# Editing a minibinder against a bacterial TfoX N-terminal domain-containing protein

Target, a TfoX N-terminal domain-containing protein: MAYDKEIEARIKKVISPWKDRDEKKMFGGVCHLLNGKMFCGIYKNLLILRLGEEHSKDALKLPFVRPFDITGKPMKGWVMVGKEGFKGDHALRAWLNQARKYVRTL

Starting minibinder: GPEDFSLDGVDLETLPPSTLVVFYMMLMMRVNPHKMENGGRLSRAERRAVRRSLRRLRRLLRRHRDDPEARDVIEVIEEYLR

Structure prediction before any mutation:
Amino acid sequence: MAYDKEIEARIKKVISPWKDRDEKKMFGGVCHLLNGKMFCGIYKNLLILRLGEEHSKDALKLPFVRPFDITGKPMKGWVMVGKEGFKGDHALRAWLNQARKYVRTL
Amino acid sequence: GPEDFSLDGVDLETLPPSTLVVFYMMLMMRVNPHKMENGGRLSRAERRAVRRSLRRLRRLLRRHRDDPEARDVIEVIEEYLR
């Protein structure tokens, strides 16, 4: 399995100054964590985000946002964002910060 | 191939439940797209590797039954393994 290396590079540029982050590379994928809690990952060219149930419901109203269900069942509190939804660096940074804010409440 | 689904050689024993859940999610992200690419089927060897990895994750997650996320993942793994 492969993930879009350009997307990963863009993510790492945003999160490089963040404290207490970690990454896990396994099964050909990559996931990013804060204090041991996953906040984002990449599936092919889709951005996976942990936003929490309330904010995920709002995000799912957007046309480029889909439920995170590729594990076999929809995971409440998680979404996948298509490339159009983080085309600009500002949008990517906003998504990553939103996931960061949620994961910090855990 | 079966190596694409294996946790052999990965030290999981000291990992917190939140990280074990991440490994479960990453495995299943690989499993489901792989099935689609191969007409919806894993090979026999691949199925064995997936089941072995899930059993190992379940065993470790069972040490953390006080964590609701760990409990949820245990339940899903048990359904998968039947």
């Amino acid at each position: 399995m492969a993930y879009d290396k350009e997307i990963e590079a863009r993510i790492k540029k945003v999160i490089s100054p963040w404290k207490d982050r970690d990454e896990k590379k396994m099964f050909g994928g990559v996931c990013h964590l804060l204090n041991g809690k996953m906040f984002c990952g990449i599936y092919k060219n889709l951005l996976i985000l942990r936003l929490g149930e309330e904010h995920s419901k709002d995000a799912l109203k957007l046309p480029f946002v889909r439920p995170f269900d590729i594990t076999g069942k929809p995971m409440k509190g998680w979404v996948m964002v298509g490339k159009e939804g983080f085309k600009g660096d500002h949008a990517l940074r906003a998504w990553l910060n939103q996931a960061r804010k949620y994961v910090r409440t855990l | 191939g079966p190596e694409d689904f294996s946790l052999d050689g990965v030290d999981l024993e000291t990992l917190p439940p939140s990280t074990l859940v991440v490994f479960y999610m990453m495995l299943m992200m690989r499993v489901n797209p792989h099935k689609m690419e191969n007409g919806g089927r894993l090979s026999r060897a691949e199925r064995r590797a997936v089941r072995r990895s899930l059993r190992r994750l379940r065993r470790l997650l069972r040490r953390h039954r006080d964590d609701p996320e760990a409990r949820d993942v245990i339940e899903v793994i048990e359904e998968y393994l039947r």

Nothing here was tested at the bench; all structures and binding effects are computed.

## 1. G1D and F23W

Binder G1, in the opening loop, has no lasting target contact, while F23 in helix 1 rests against target K24 and M26. The edits bring a large predicted loss relative to the start. The model cannot place the binder reliably. Tryptophan may fit this surface poorly, though the added charge could also contribute.

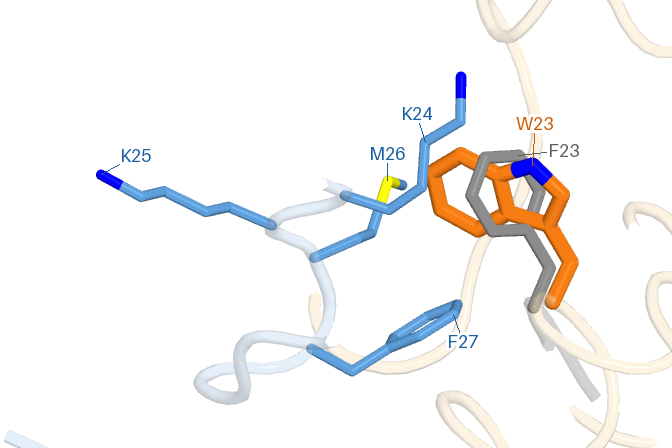
F23W near target K24, M26 and F27, with the old side chain gray, the new one orange and target residues blue. Dashes in these pictures mark polar contacts in a single prediction; some don't hold up in repeat predictions, and the text doesn't count them.

## 2. L7G and E79I

Binder loop residue L7 lies against target F27, and E79 in helix 3 forms a salt bridge with target K73. Computed binding is essentially unchanged, so the start remains the current lead. G7 only grazes the target and the salt bridge disappears. The binder shifts, bringing its V21 to target M75 and its V22 to target F68, which may compensate.

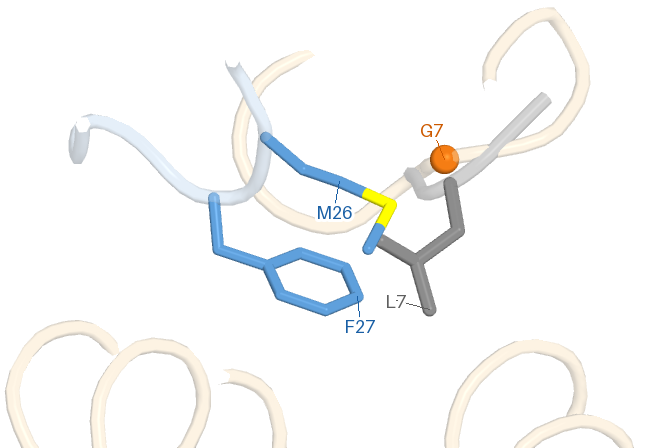
L7G near target M26 and F27, with the old binder overlaid on the new pose.

## 3. F23W and P33Q

In helix 1, binder F23 meets target K24 and M26, and P33 meets target Y43. This design is predicted to bind worse. W23 trades target K24 for F27, Q33 additionally reaches target K44, and binder M26 loses target K24 and K25. Both designs with W23 lose ground, suggesting that the larger ring fits poorly, although neither isolates it.

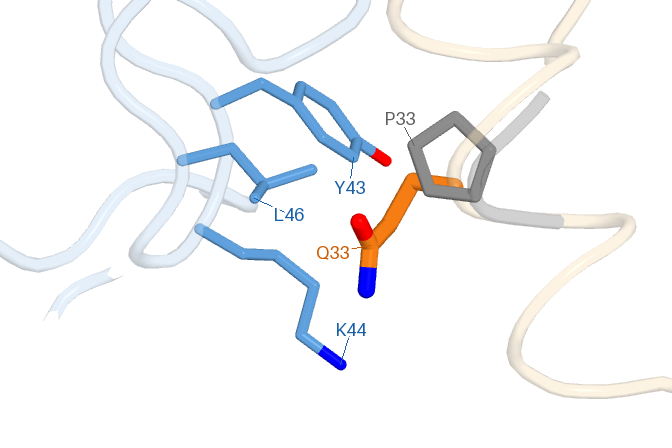
P33Q near target Y43, K44 and L46, with the old binder overlaid on the new pose.

## 4. M26F and E79M

Binder M26, in helix 1, spans target K24 through F27 and G29 through C31; binder E79 pairs with target K73. Predicted binding holds about level. In a shifted pose, F26 reaches target I48 but covers less of the original stretch, and M79 makes no lasting contact. The salt bridge again looks dispensable.

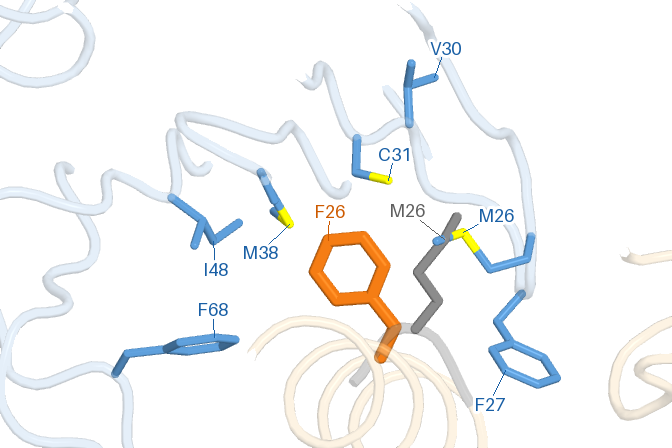
M26F among target M26, F27, C31, I48 and F68.

## 5. T19V and P33A

In helix 1, binder T19 brushes target K24 and G36, and P33 leans on target Y43. There is no appreciable change in computed binding. V19 stays peripheral and A33 still touches Y43, so that contact does not appear to need proline's ring.

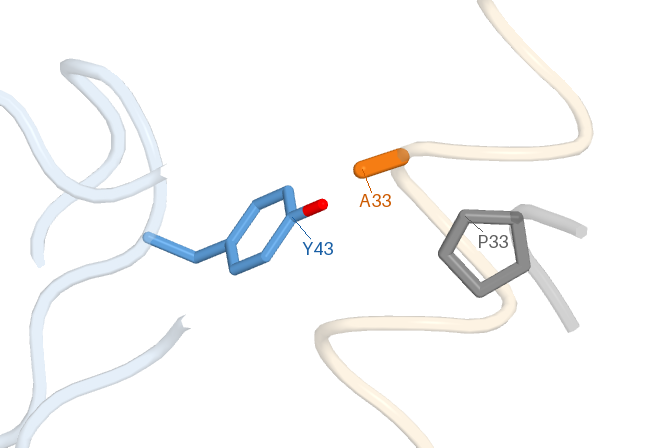
P33A beside target Y43.

## 6. L27H and M29F

Both positions are in helix 1: binder L27 touches target F27, and M29 lies across target I48, F68 and I70. The pair is predicted to destabilize the complex severely. No dependable pose emerges. Histidine brings polarity to a hydrophobic contact, and phenylalanine is stiffer than methionine; either could be responsible.

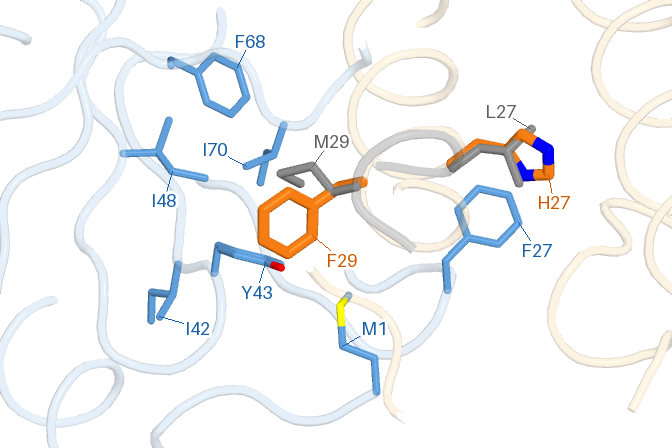
M29F and L27H near target F27, I48, F68 and I70, with the variant overlaid on the earlier pose.

## 7. F5L and R30S

Binder loop residue F5 skims target F27. R30, in helix 1, touches target M1 and F27 and hydrogen-bonds to the F27 backbone. Computed binding goes down. L5 stays marginal, and S30 keeps the hydrogen bond but not the packing. The pose shifts, taking binder M25 off target M38 and W78. Lost nonpolar contact is a plausible cause.

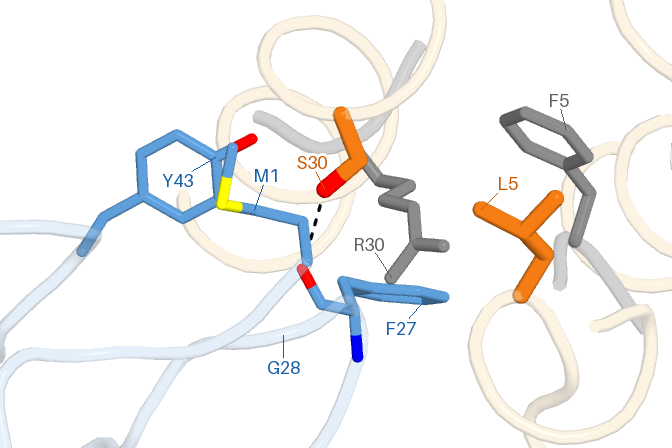
R30S and F5L near target M1, F27, G28 and Y43.

## 8. D4E and L27F

Binder D4, in the loop, lightly touches target F27, which binder L27 contacts fully. The result is a predicted loss. E4 loses touch with the target, the new ring keeps leucine's partner, and binder M26 loses target K24. These contacts do not clearly explain the decline.

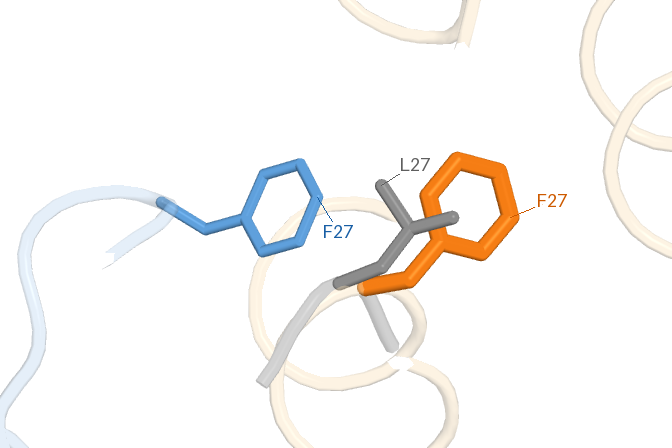
L27F beside target F27.

## 9. M26V and R30Y

Binder M26 covers the target strands around F27, and binder R30 hydrogen-bonds to that residue's backbone. Computed binding drops sharply. The binder's placement becomes uncertain. Valine may be too short for the surface that methionine covers, or tyrosine may be awkward beside the target loop.

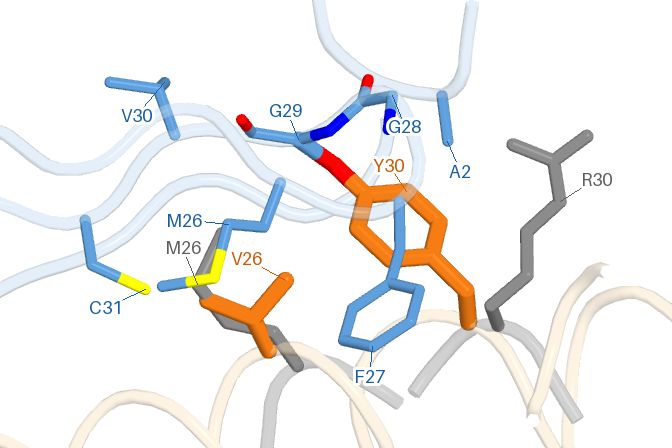
M26V and R30Y near target M26, F27, G29 and C31.

## 10. R30E and E37L

Binder R30 engages target M1 and F27, while E37, farther along helix 1, just reaches target K44. This design is predicted to bind far worse. It has no trustworthy pose. Glutamate cannot donate a hydrogen bond to a backbone carbonyl, and E37L removes a negative charge near a lysine; both may hurt.

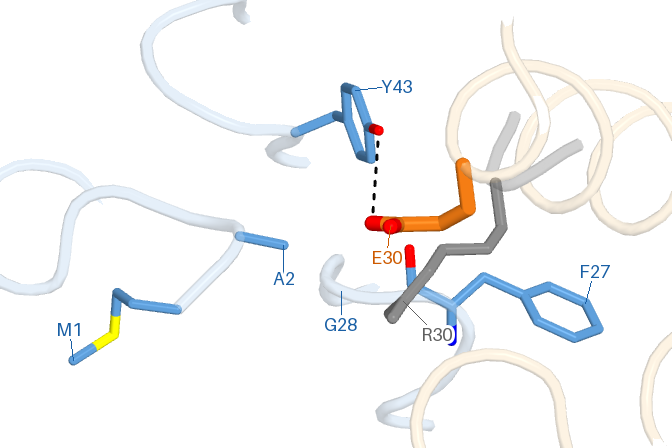
R30E near target M1, F27, G28 and Y43.

## 11. D4I and N32H

Binder D4 grazes target F27. N32, in helix 1, rests on target I70 and hydrogen-bonds to its backbone. The edits are predicted to destabilize the complex. I4 remains marginal and H32 has no lasting contact, so losing asparagine's hold on the I70 loop is a likely contributor.

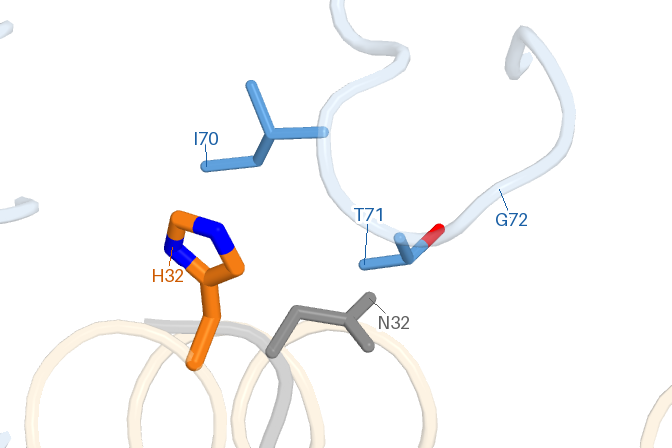
N32H near target I70, T71 and G72.

## 12. M25I and R30V

Binder M25, in helix 1, sits against target M38, F68, M75 and W78; R30 meets target M1 and F27. Computed binding goes up, and this design becomes the current lead. As the pose shifts, I25 keeps methionine's partners and adds target I48. V30 gives up the hydrogen bond and settles against target F27 and Y43. A compact nonpolar group may suit those rings better than serine, tyrosine or glutamate, though the gain belongs to the pair.

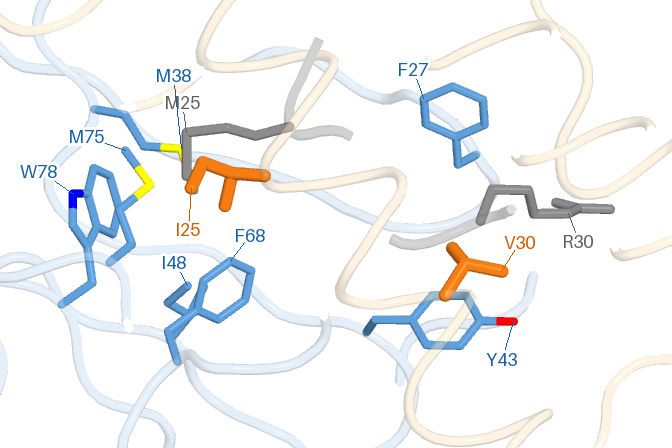
M25I and R30V among target F27, M38, Y43, I48, F68 and W78.

## 13. V22A and M26F

In the current lead's helix 1, V22 touches target M26, C31 and M38, and binder M26 touches target M26, G29, V30 and C31. The outcome is a predicted gain, and both edits carry forward. A22 releases target M38, while F26 keeps methionine's partners and adds target F27, M38, G41, Y43 and I48. M26F brought no gain in design 4, so the ring may need room from alanine one turn away, or the pose inherited from design 12.

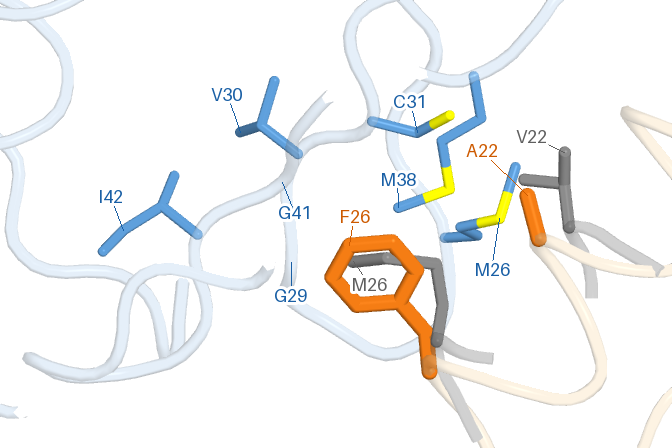
M26F and V22A near target M26, C31, M38 and G41.

## 14. I25G and P33M

Binder I25 contacts target M38, I48, F68, M75 and W78, whereas P33 now has no lasting partner. The design is predicted to bind better and takes over as the current lead. G25 makes only faint contact, M33 reaches target Y43 and L46, and the shifted binder brings its opening loop against target K24 and M26. Methionine's reach may help, as may removing proline from a helix. Glycine may let the helix reseat, but neither edit is isolated.

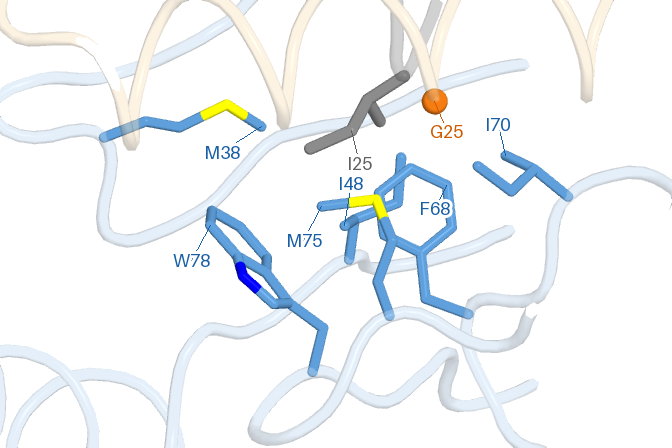
I25G near target M38, I48, F68, M75 and W78.

## 15. F5M and L27K

Binder F5 brushes target F27, and binder L27 lies against it. A large predicted loss follows. M5 and K27 keep much the same contacts, which leaves the drop unexplained. A charge may be costly beside this ring, or binder F5 may help organize its own loop.

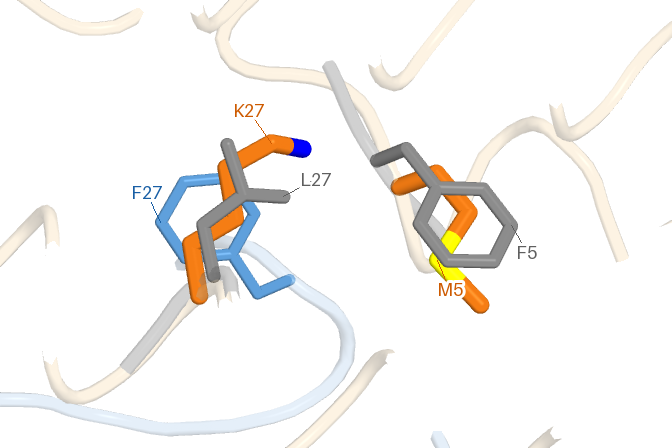
L27K and F5M beside target F27.

## 16. G25R and L27N

Binder G25 skims target F68, I70 and M75, and L27 meets target F27. Computed binding falls steeply. R25 touches target M75, while N27 contacts target M26 and F27 and hydrogen-bonds to the F27 backbone. Binder T19 loses its hydrogen bond to target M38. Both edits put polar groups against hydrophobic surfaces, a cost the new contacts probably cannot repay.

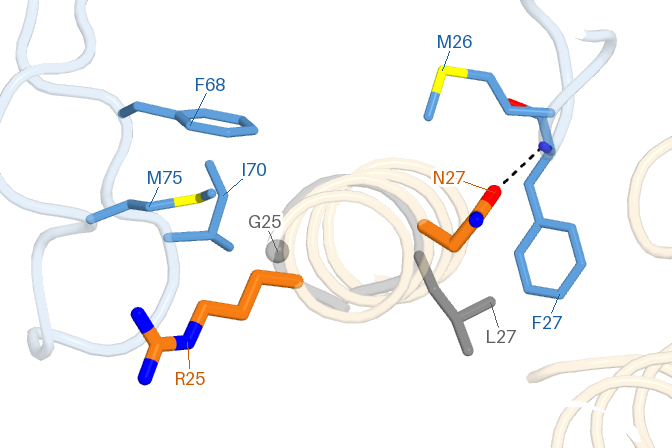
L27N and G25R near target M26, F27, F68, I70 and M75.

## 17. F5I and F26L

Binder F5 grazes target F27, while F26 spans target F27, G29, C31, Y43 and I48. The pair is predicted to destabilize the complex greatly. I5 stays marginal. L26 trades target G29, C31 and I48 for M38 and F68, and binder M33 leaves target Y43 and L46. Like valine, leucine may lack the reach of phenylalanine or methionine here, though every design replacing F5 also loses ground.

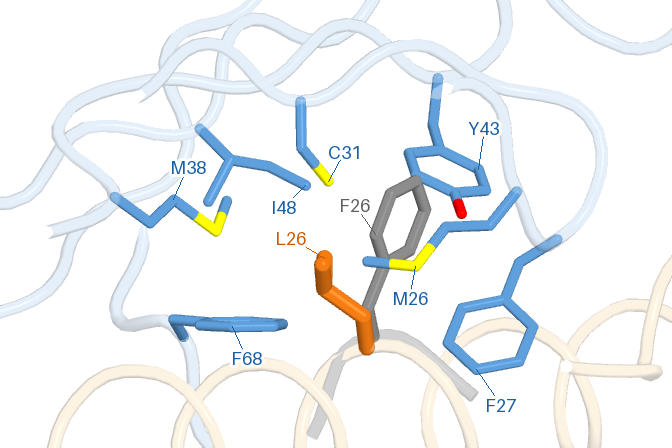
F26L among target F27, C31, M38, Y43, I48 and F68.

## The final design and what the target wants

Design 14 is the best overall, carrying V22A, M25G, M26F, R30V and P33M. It is predicted to bind far better than the start, with a confidently modelled interface.

Final sequence: GPEDFSLDGVDLETLPPSTLVAFYGFLMMVVNMHKMENGGRLSRAERRAVRRSLRRLRRLLRRHRDDPEARDVIEVIEEYLR

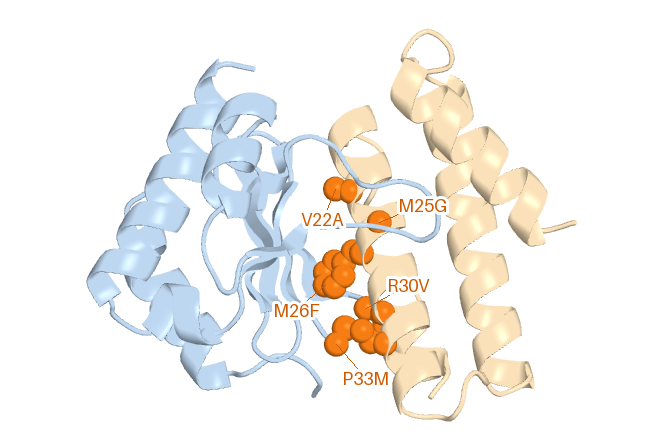
The whole final complex, with the target pale blue, the binder pale orange and side chains that differ from the start as orange spheres.

The predictions favor a largely hydrophobic face on helix 1. At its center, binder F26 spans target F27, G29, C31, Y43 and I48, with small residues nearby at binder positions 22 and 25. Binder F23 covers target K24, M26, C31 and M38, and leucine at 27 meets target F27. A flexible methionine at 29 lies across target Y43, I48, F68 and M80. Compact V30 and longer M33 both meet target Y43.

Polar contacts surround this face: binder D11, S18 and T19 make hydrogen bonds, while binder E37 and D72 pair with target K44 and K73.

The predictions disfavor tryptophan at binder position 23, arginine at 25, valine or leucine at 26, polar or aromatic replacements at 27, and serine, tyrosine or glutamate at 30. They also suggest keeping binder F5 and N32. Because every edit came with a partner, these preferences are inferences, and they may depend on the neighboring residues.